A glutamate in a loop of the target, an ABM domain-containing protein, stands out at this binding site: it offers a negative charge beside a largely uncharged surface of helix and strand. The binder is a nanobody (VHH). Every structure and binding change described here is a computational prediction rather than an observation.

Target sequence: MKISNPDWILMANLTIVAHINAKEDQVELVKSELLKLIPPTLKEEGCLNYDLHQDNENPAHFMFYENWESRELWQQHSAGQPLKDFGAATEGAVEGIQIHEMTQIV

Starting nanobody: DVQLVESGGGLVQPGGSLRLSCVASGFQLYFREMGWVRQAPGKGLEWVSEIEQDGKTYYADSVKGRFAISRDNAKNTLYLQMNRLKPEDTAVYYCARGEVRTGEFDYAGQGTQVTVSS

Computed backbone of the complex, before any changes:
Amino acid sequence: MKISNPDWILMANLTIVAHINAKEDQVELVKSELLKLIPPTLKEEGCLNYDLHQDNENPAHFMFYENWESRELWQQHSAGQPLKDFGAATEGAVEGIQIHEMTQIV
Amino acid sequence: DVQLVESGGGLVQPGGSLRLSCVASGFQLYFREMGWVRQAPGKGLEWVSEIEQDGKTYYADSVKGRFAISRDNAKNTLYLQMNRLKPEDTAVYYCARGEVRTGEFDYAGQGTQVTVSS
Repeated sequence: MKISNPDWILMANLTIVAHINAKEDQVELVKSELLKLIPPTLKEEGCLNYDLHQDNENPAHFMFYENWESRELWQQHSAGQPLKDFGAATEGAVEGIQIHEMTQIV
Repeated sequence: DVQLVESGGGLVQPGGSLRLSCVASGFQLYFREMGWVRQAPGKGLEWVSEIEQDGKTYYADSVKGRFAISRDNAKNTLYLQMNRLKPEDTAVYYCARGEVRTGEFDYAGQGTQVTVSS
């Protein structure tokens, strides 16, 4: 017998937490280019939210909180033109990126 | 400045394995297509493997099933795992930024020598 699935339990979405660290002298460039990602990303298939944050104690540190309907749709986003444009516009301005793929628990 | 530094080459017997590493600086691997090319003695450049931004991978027919490309975005490092090495795999291996399958890449490192010999 399989575990009962109540009607409110849905297949898990994919949560992404992405950290972007700008070079200290490039914070405003990186911020402006990150903001450009939001409108086109919100229109992409499978994007449930795409929330950009800036660290109150480190202005060079940005964080995206994202939810996607599937990993495959998130991977399509990763290869999309908006991110290609971001990479080109910020070449040399980003010190590092860390991406965590997560499953929501509650 | 864009810089690619390969390592992990060496002398290995046929059937052996090596893992190549390529540390990138001046840009983030996450935003770029990356690949490996090689140059055997007296020959031109030959593409080996490519990884796209979405993680999709491609391999030259001569290495399919034996080589695996991967990346670690946090370390900004590209890898090539080479298994079941053959004498014909002997070459200098270069990490390249761009579409190596079409030859449209703009940067490559100094290369790392792989020698497969009994």

Numbering is sequential along each chain, not by an antibody scheme. The glutamate, target Glu91, forms salt bridges with binder Arg32 and Arg97 and touches binder Phe27. Nearby, binder Phe31 rests against target Phe86, Gly87 and Ile97. Each design makes swaps in the template, the best nanobody so far.

The first design combines Q28I and Q53M. Binder Gln28 hydrogen-bonds to the backbone of target Val94 and Glu95 and lies against Val94, Gly96 and Ile97, while binder Gln53 touches target Ala79 and Lys84. Predicted binding is essentially unchanged, so the template stays. Both new side chains keep the packing, and isoleucine's nonpolar surface may offset the lost hydrogen bonds.

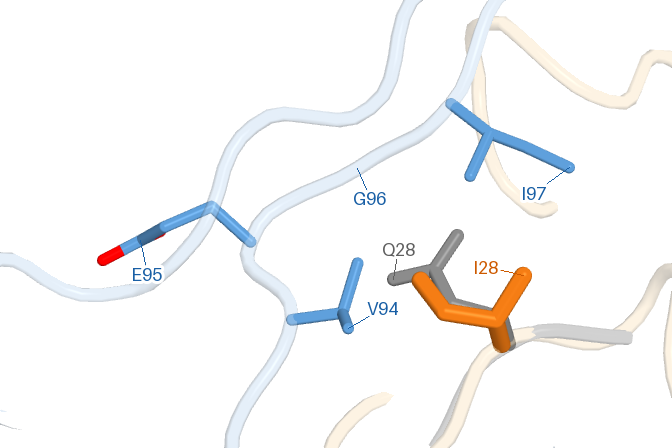
Q28I, with the old side chain in gray, the new in orange, and target Val94, Glu95, Gly96 and Ile97 in blue. The close-ups each come from a single predicted structure, whose polar contacts are dashed; some don't hold up in repeat predictions, and the text doesn't count them.

Next come Y30G and R32S. Binder Tyr30 hydrogen-bonds to target Ser78 and leans on Ile99, and Arg32 pairs with target Glu91. The calculation disfavors this design. It yields no reliable binding pose, plausibly because a ring and a charge disappear together.

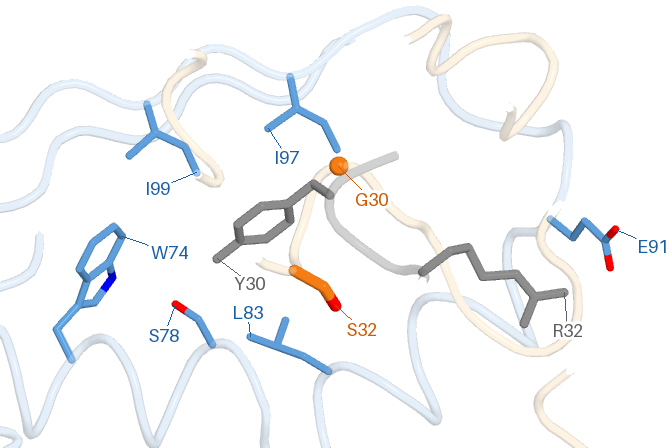
Y30G and R32S, with target residues including Ser78, Glu91 and Ile99.

L29I and T102R alter residues that make no lasting contact with the target. Predicted binding is weaker. The nanobody's placement becomes uncertain, and the contacts do not explain why.

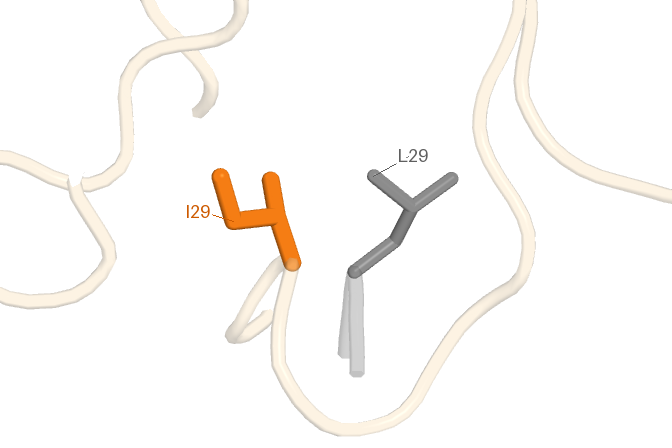
L29I, with no target residue near enough to draw.

R32W and D54F put aromatic rings in place of the arginine paired with target Glu91 and the aspartate resting on target Gln75 and Ala79. The modelled interface deteriorates sharply, leaving no dependable pose. Tryptophan cannot form the salt bridge, and either ring may crowd the target.

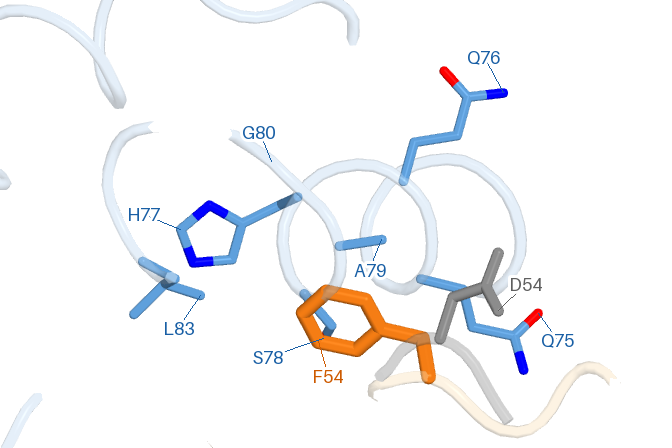
D54F laid onto the template's pose, beside target Gln75 to Gly80 and Leu83.

Y30F alone removes the hydroxyl from the tyrosine that bonds to target Ser78 and touches Ile99. The calculation favors this design, which becomes the template. Phe30 sits against target Ser78, Ile97 and Ile99. Since the swap is isolated, it earns the credit: a wholly nonpolar ring probably suits these isoleucines well enough to outweigh a hydrogen bond.

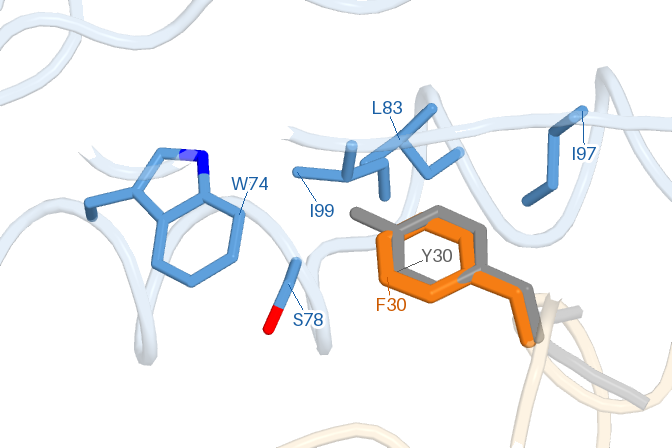
Y30F, with target Trp74, Ser78, Leu83, Ile97 and Ile99.

On the Phe30 template, D54G is paired with G103L. Binder Asp54 touches target Gln75 and Ala79, with a backbone hydrogen bond to Gln75; binder Gly103 has no steady partner. Predicted binding is much weaker. No trustworthy pose emerges, so the contacts cannot show which swap is responsible.

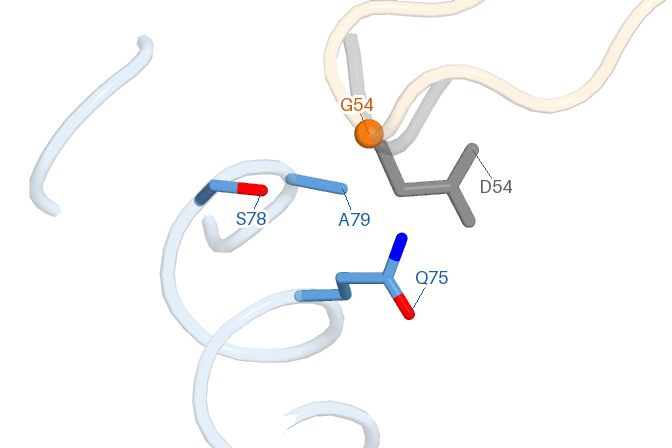
D54G laid onto the template's pose, near target Gln75, Ser78 and Ala79.

Q53W enlarges the residue lying on target Ala79 and Lys84, while D54S shortens its neighbor at target Gln75 and Ala79. The calculation strongly disfavors the pair and cannot place the nanobody with confidence. Tryptophan may be too bulky here, though serine could contribute.

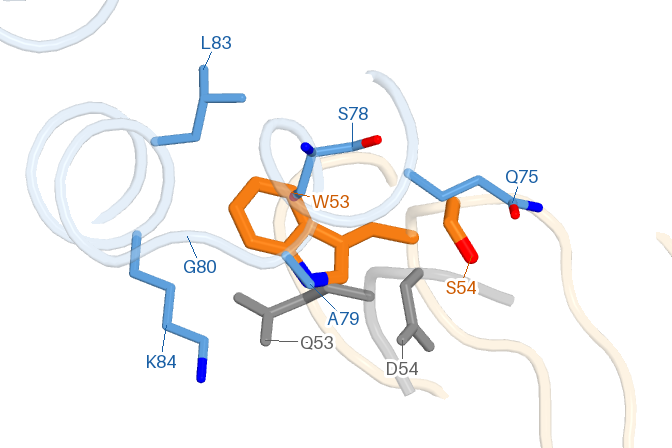
Q53W and D54S, with target residues including Gln75, Ala79 and Lys84.

F30V replaces the ring against target Ser78, Ile97 and Ile99, and Q53Y replaces the glutamine against target Ala79 and Lys84. This design is expected to be a far weaker binder. Its pose is unresolved; valine may fall short of the isoleucines while tyrosine crowds the helical surface.

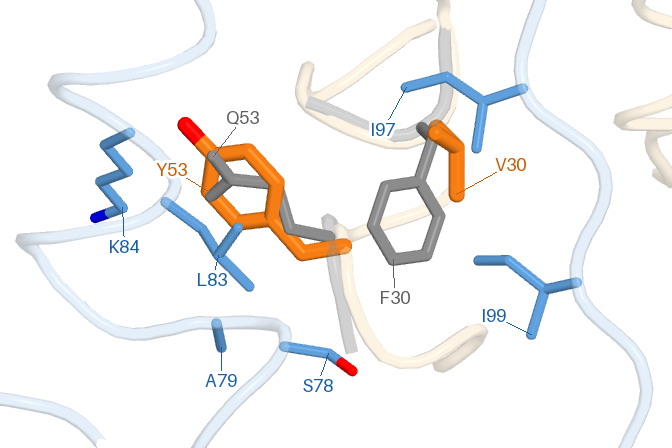
Q53Y and F30V, with target residues including Ala79, Lys84, Ile97 and Ile99.

Q28I and D54G now appear together. Binder Gln28 bonds to the backbone of target Val94 and Glu95 and touches Val94 and Gly96, while Asp54 still meets target Gln75 and Ala79. The modelled interface improves, and both swaps join Phe30 in the template.

Ile28 lies along target Val94, Gly96 and Ile97, and Gly54 only grazes target Gln75, Ser78 and Ala79. Binder Gln53 gains a hydrogen bond to the backbone of target Ser78, and binder Asn73 reaches target Ile97. Meanwhile, binder Phe27 and Phe30 lose touch with target Glu91 and Ser78, respectively. Glycine may let its loop resettle as isoleucine covers the strand. Each swap appeared earlier in a pair that brought no gain, so its partner seems to matter.

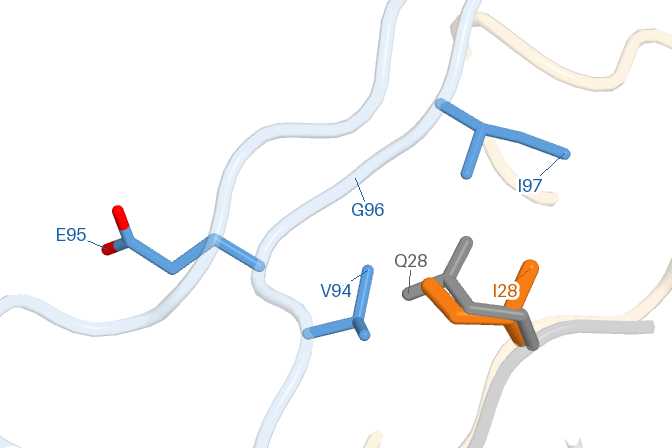
Q28I, with target Val94, Glu95, Gly96 and Ile97.

G103L and E104D change neighbors that have no persistent target contact. The design is disfavored by the calculation. Neither new residue engages the target, so any cause is presumably indirect, such as altered loop shape.

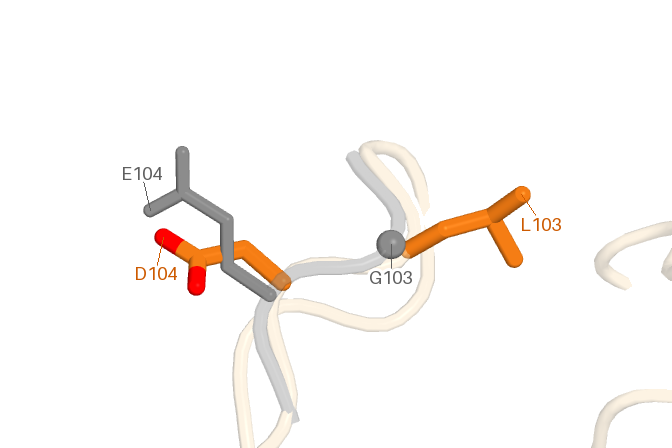
G103L and E104D, with no target residue within drawing range.

I28L moves a branch on the side chain covering target Val94, Gly96 and Ile97, and F30N puts an amide where the ring meets target Ile97 and Ile99. Predicted binding is far weaker, with no settled pose. Polar asparagine is probably a poor match for the isoleucines, although leucine's effect cannot be separated.

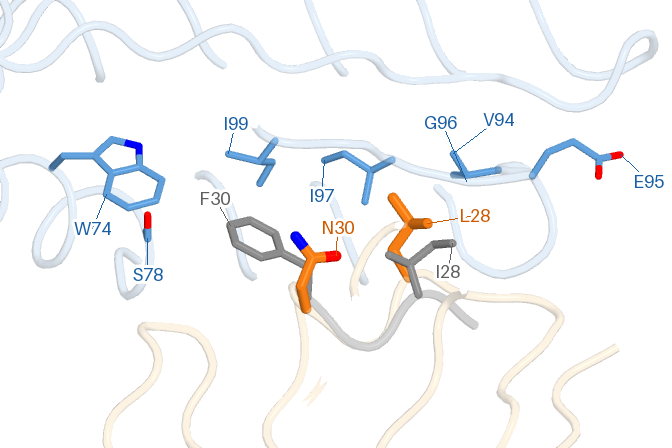
I28L and F30N, with target residues including Val94, Gly96, Ile97 and Ile99.

T102Y and G103L add bulk at positions lacking a steady hold on the target. The result is expected to be a weaker binder. The larger side chains find no lasting partners either, leaving the decline unexplained by contacts.

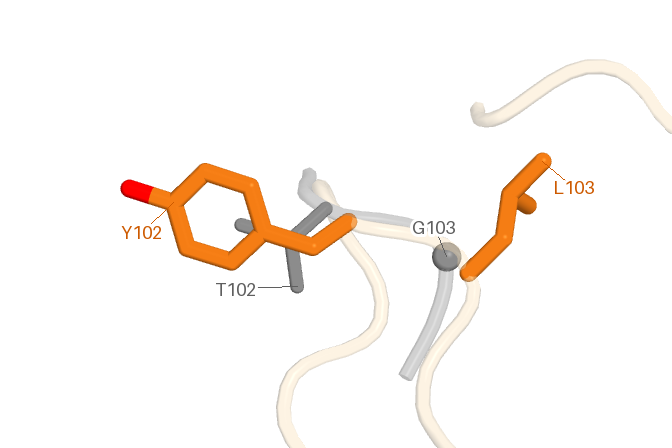
T102Y and G103L, with no target residue close enough to show.

F30V and R32Y replace the ring on target Ile97 and Ile99 and the arginine at target Glu91. The modelled interface deteriorates severely. No reliable arrangement is found, likely reflecting reduced nonpolar packing, the missing salt bridge, or both.

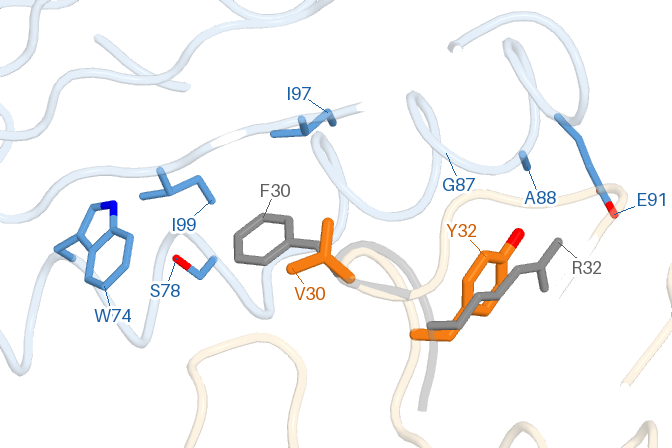
F30V and R32Y, with target residues including Glu91, Ile97 and Ile99.

L29I and E33D are conservative swaps at positions without stable target contacts. Predicted binding is stronger, and the template takes up both. Neither new residue holds the target, but binder Phe31 now reaches target Leu83. The swaps flank Phe31 and may adjust how its ring is presented, though neither can be credited alone.

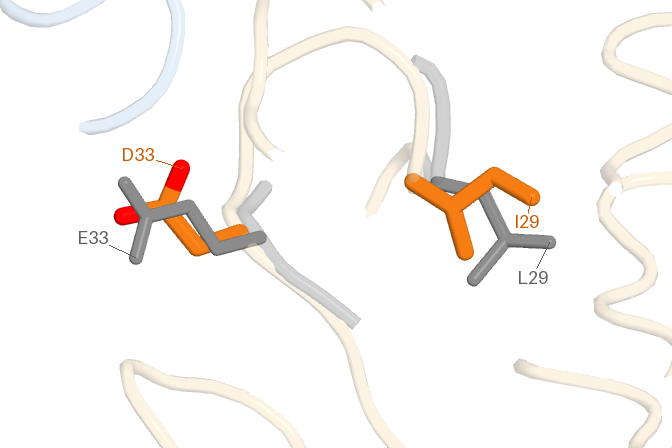
E33D and L29I, with no target residue near enough to appear.

R32Y removes the arginine paired with target Glu91, while G54D restores aspartate where glycine skims target Gln75, Ser78 and Ala79. The calculation heavily disfavors this design, and its pose is uncertain. Losing the charge pair is a plausible cause, and aspartate may no longer fit.

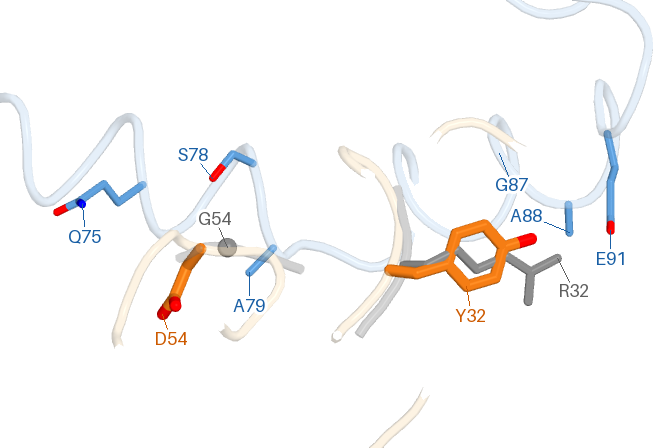
G54D and R32Y, with target residues including Gln75, Ala79 and Glu91.

F30R and Q53H follow. Binder Phe30 contacts target Ile97 and Ile99; Gln53 now bonds to the backbone of target Ser78 and Gly80 and touches Ala79 and Lys84. A much weaker binder is expected. No convincing pose results, perhaps because arginine brings charge to a nonpolar patch and histidine cannot reproduce glutamine's bonding geometry.

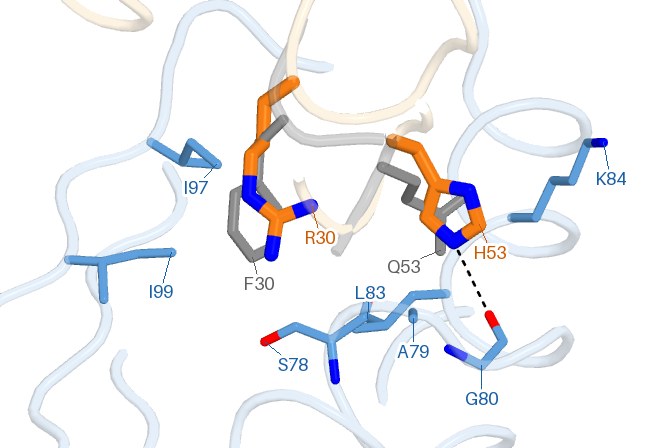
Q53H and F30R, with target residues including Ser78, Gly80, Ile97 and Ile99.

G26A and G54E add side chains to glycines, the former brushing target Glu91 and Gly92, the latter target Gln75, Ser78 and Ala79. Predicted binding weakens greatly, and the nanobody cannot be placed reliably. Either position may lack room for its new side chain or benefit from glycine's backbone freedom.

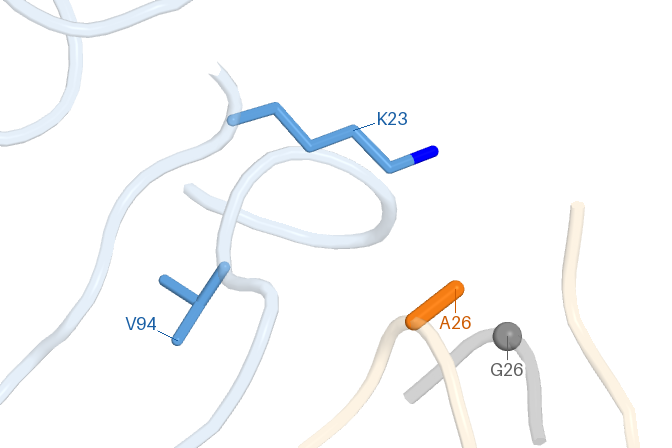
G26A, with target Lys23 and Val94.

The best design overall carries Q28I, L29I, Y30F, E33D and D54G. It is expected to be a far stronger binder than the starting nanobody, and its interface is modelled with confidence.

Final nanobody: DVQLVESGGGLVQPGGSLRLSCVASGFIIFFRDMGWVRQAPGKGLEWVSEIEQGGKTYYADSVKGRFAISRDNAKNTLYLQMNRLKPEDTAVYYCARGEVRTGEFDYAGQGTQVTVSS

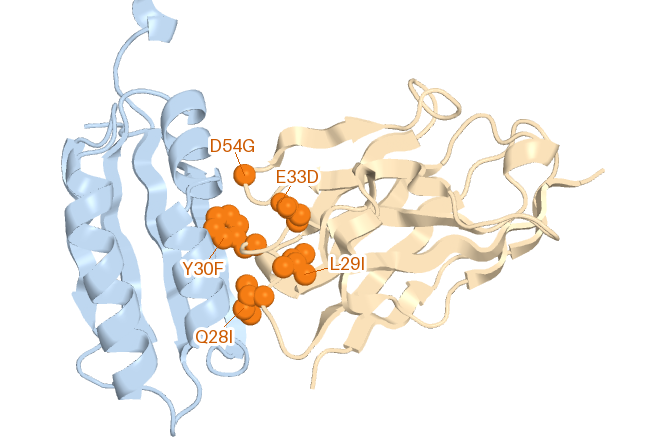
The final complex, with the target in pale blue, the binder in pale orange and side chains that differ from the start as orange spheres.

For this target, the predictions favor a nonpolar center with polar contacts on either side. Binder Ile28 covers target Val94, Gly96 and Ile97; Phe30 offers a hydroxyl-free ring to target Ile97 and Ile99; and Phe31 meets target Leu83, Phe86 and Gly87. On one side, positively charged Arg32 and Arg97 pair with target Glu91, which Phe27 also touches in the final model. On the other, the amide-bearing Gln53 bonds to the backbone of target Ser78 and Gly80. A compact Gly54 is favored together with Ile28, as is Ile29 together with Asp33.

The predictions argue against small, polar or charged replacements for binder Phe30, loss of Arg32, rings at 53, large side chains at 54, and added bulk at 102 and 103. These cautions all come from paired swaps, so they are less certain for any single position than the preference for phenylalanine over tyrosine at 30.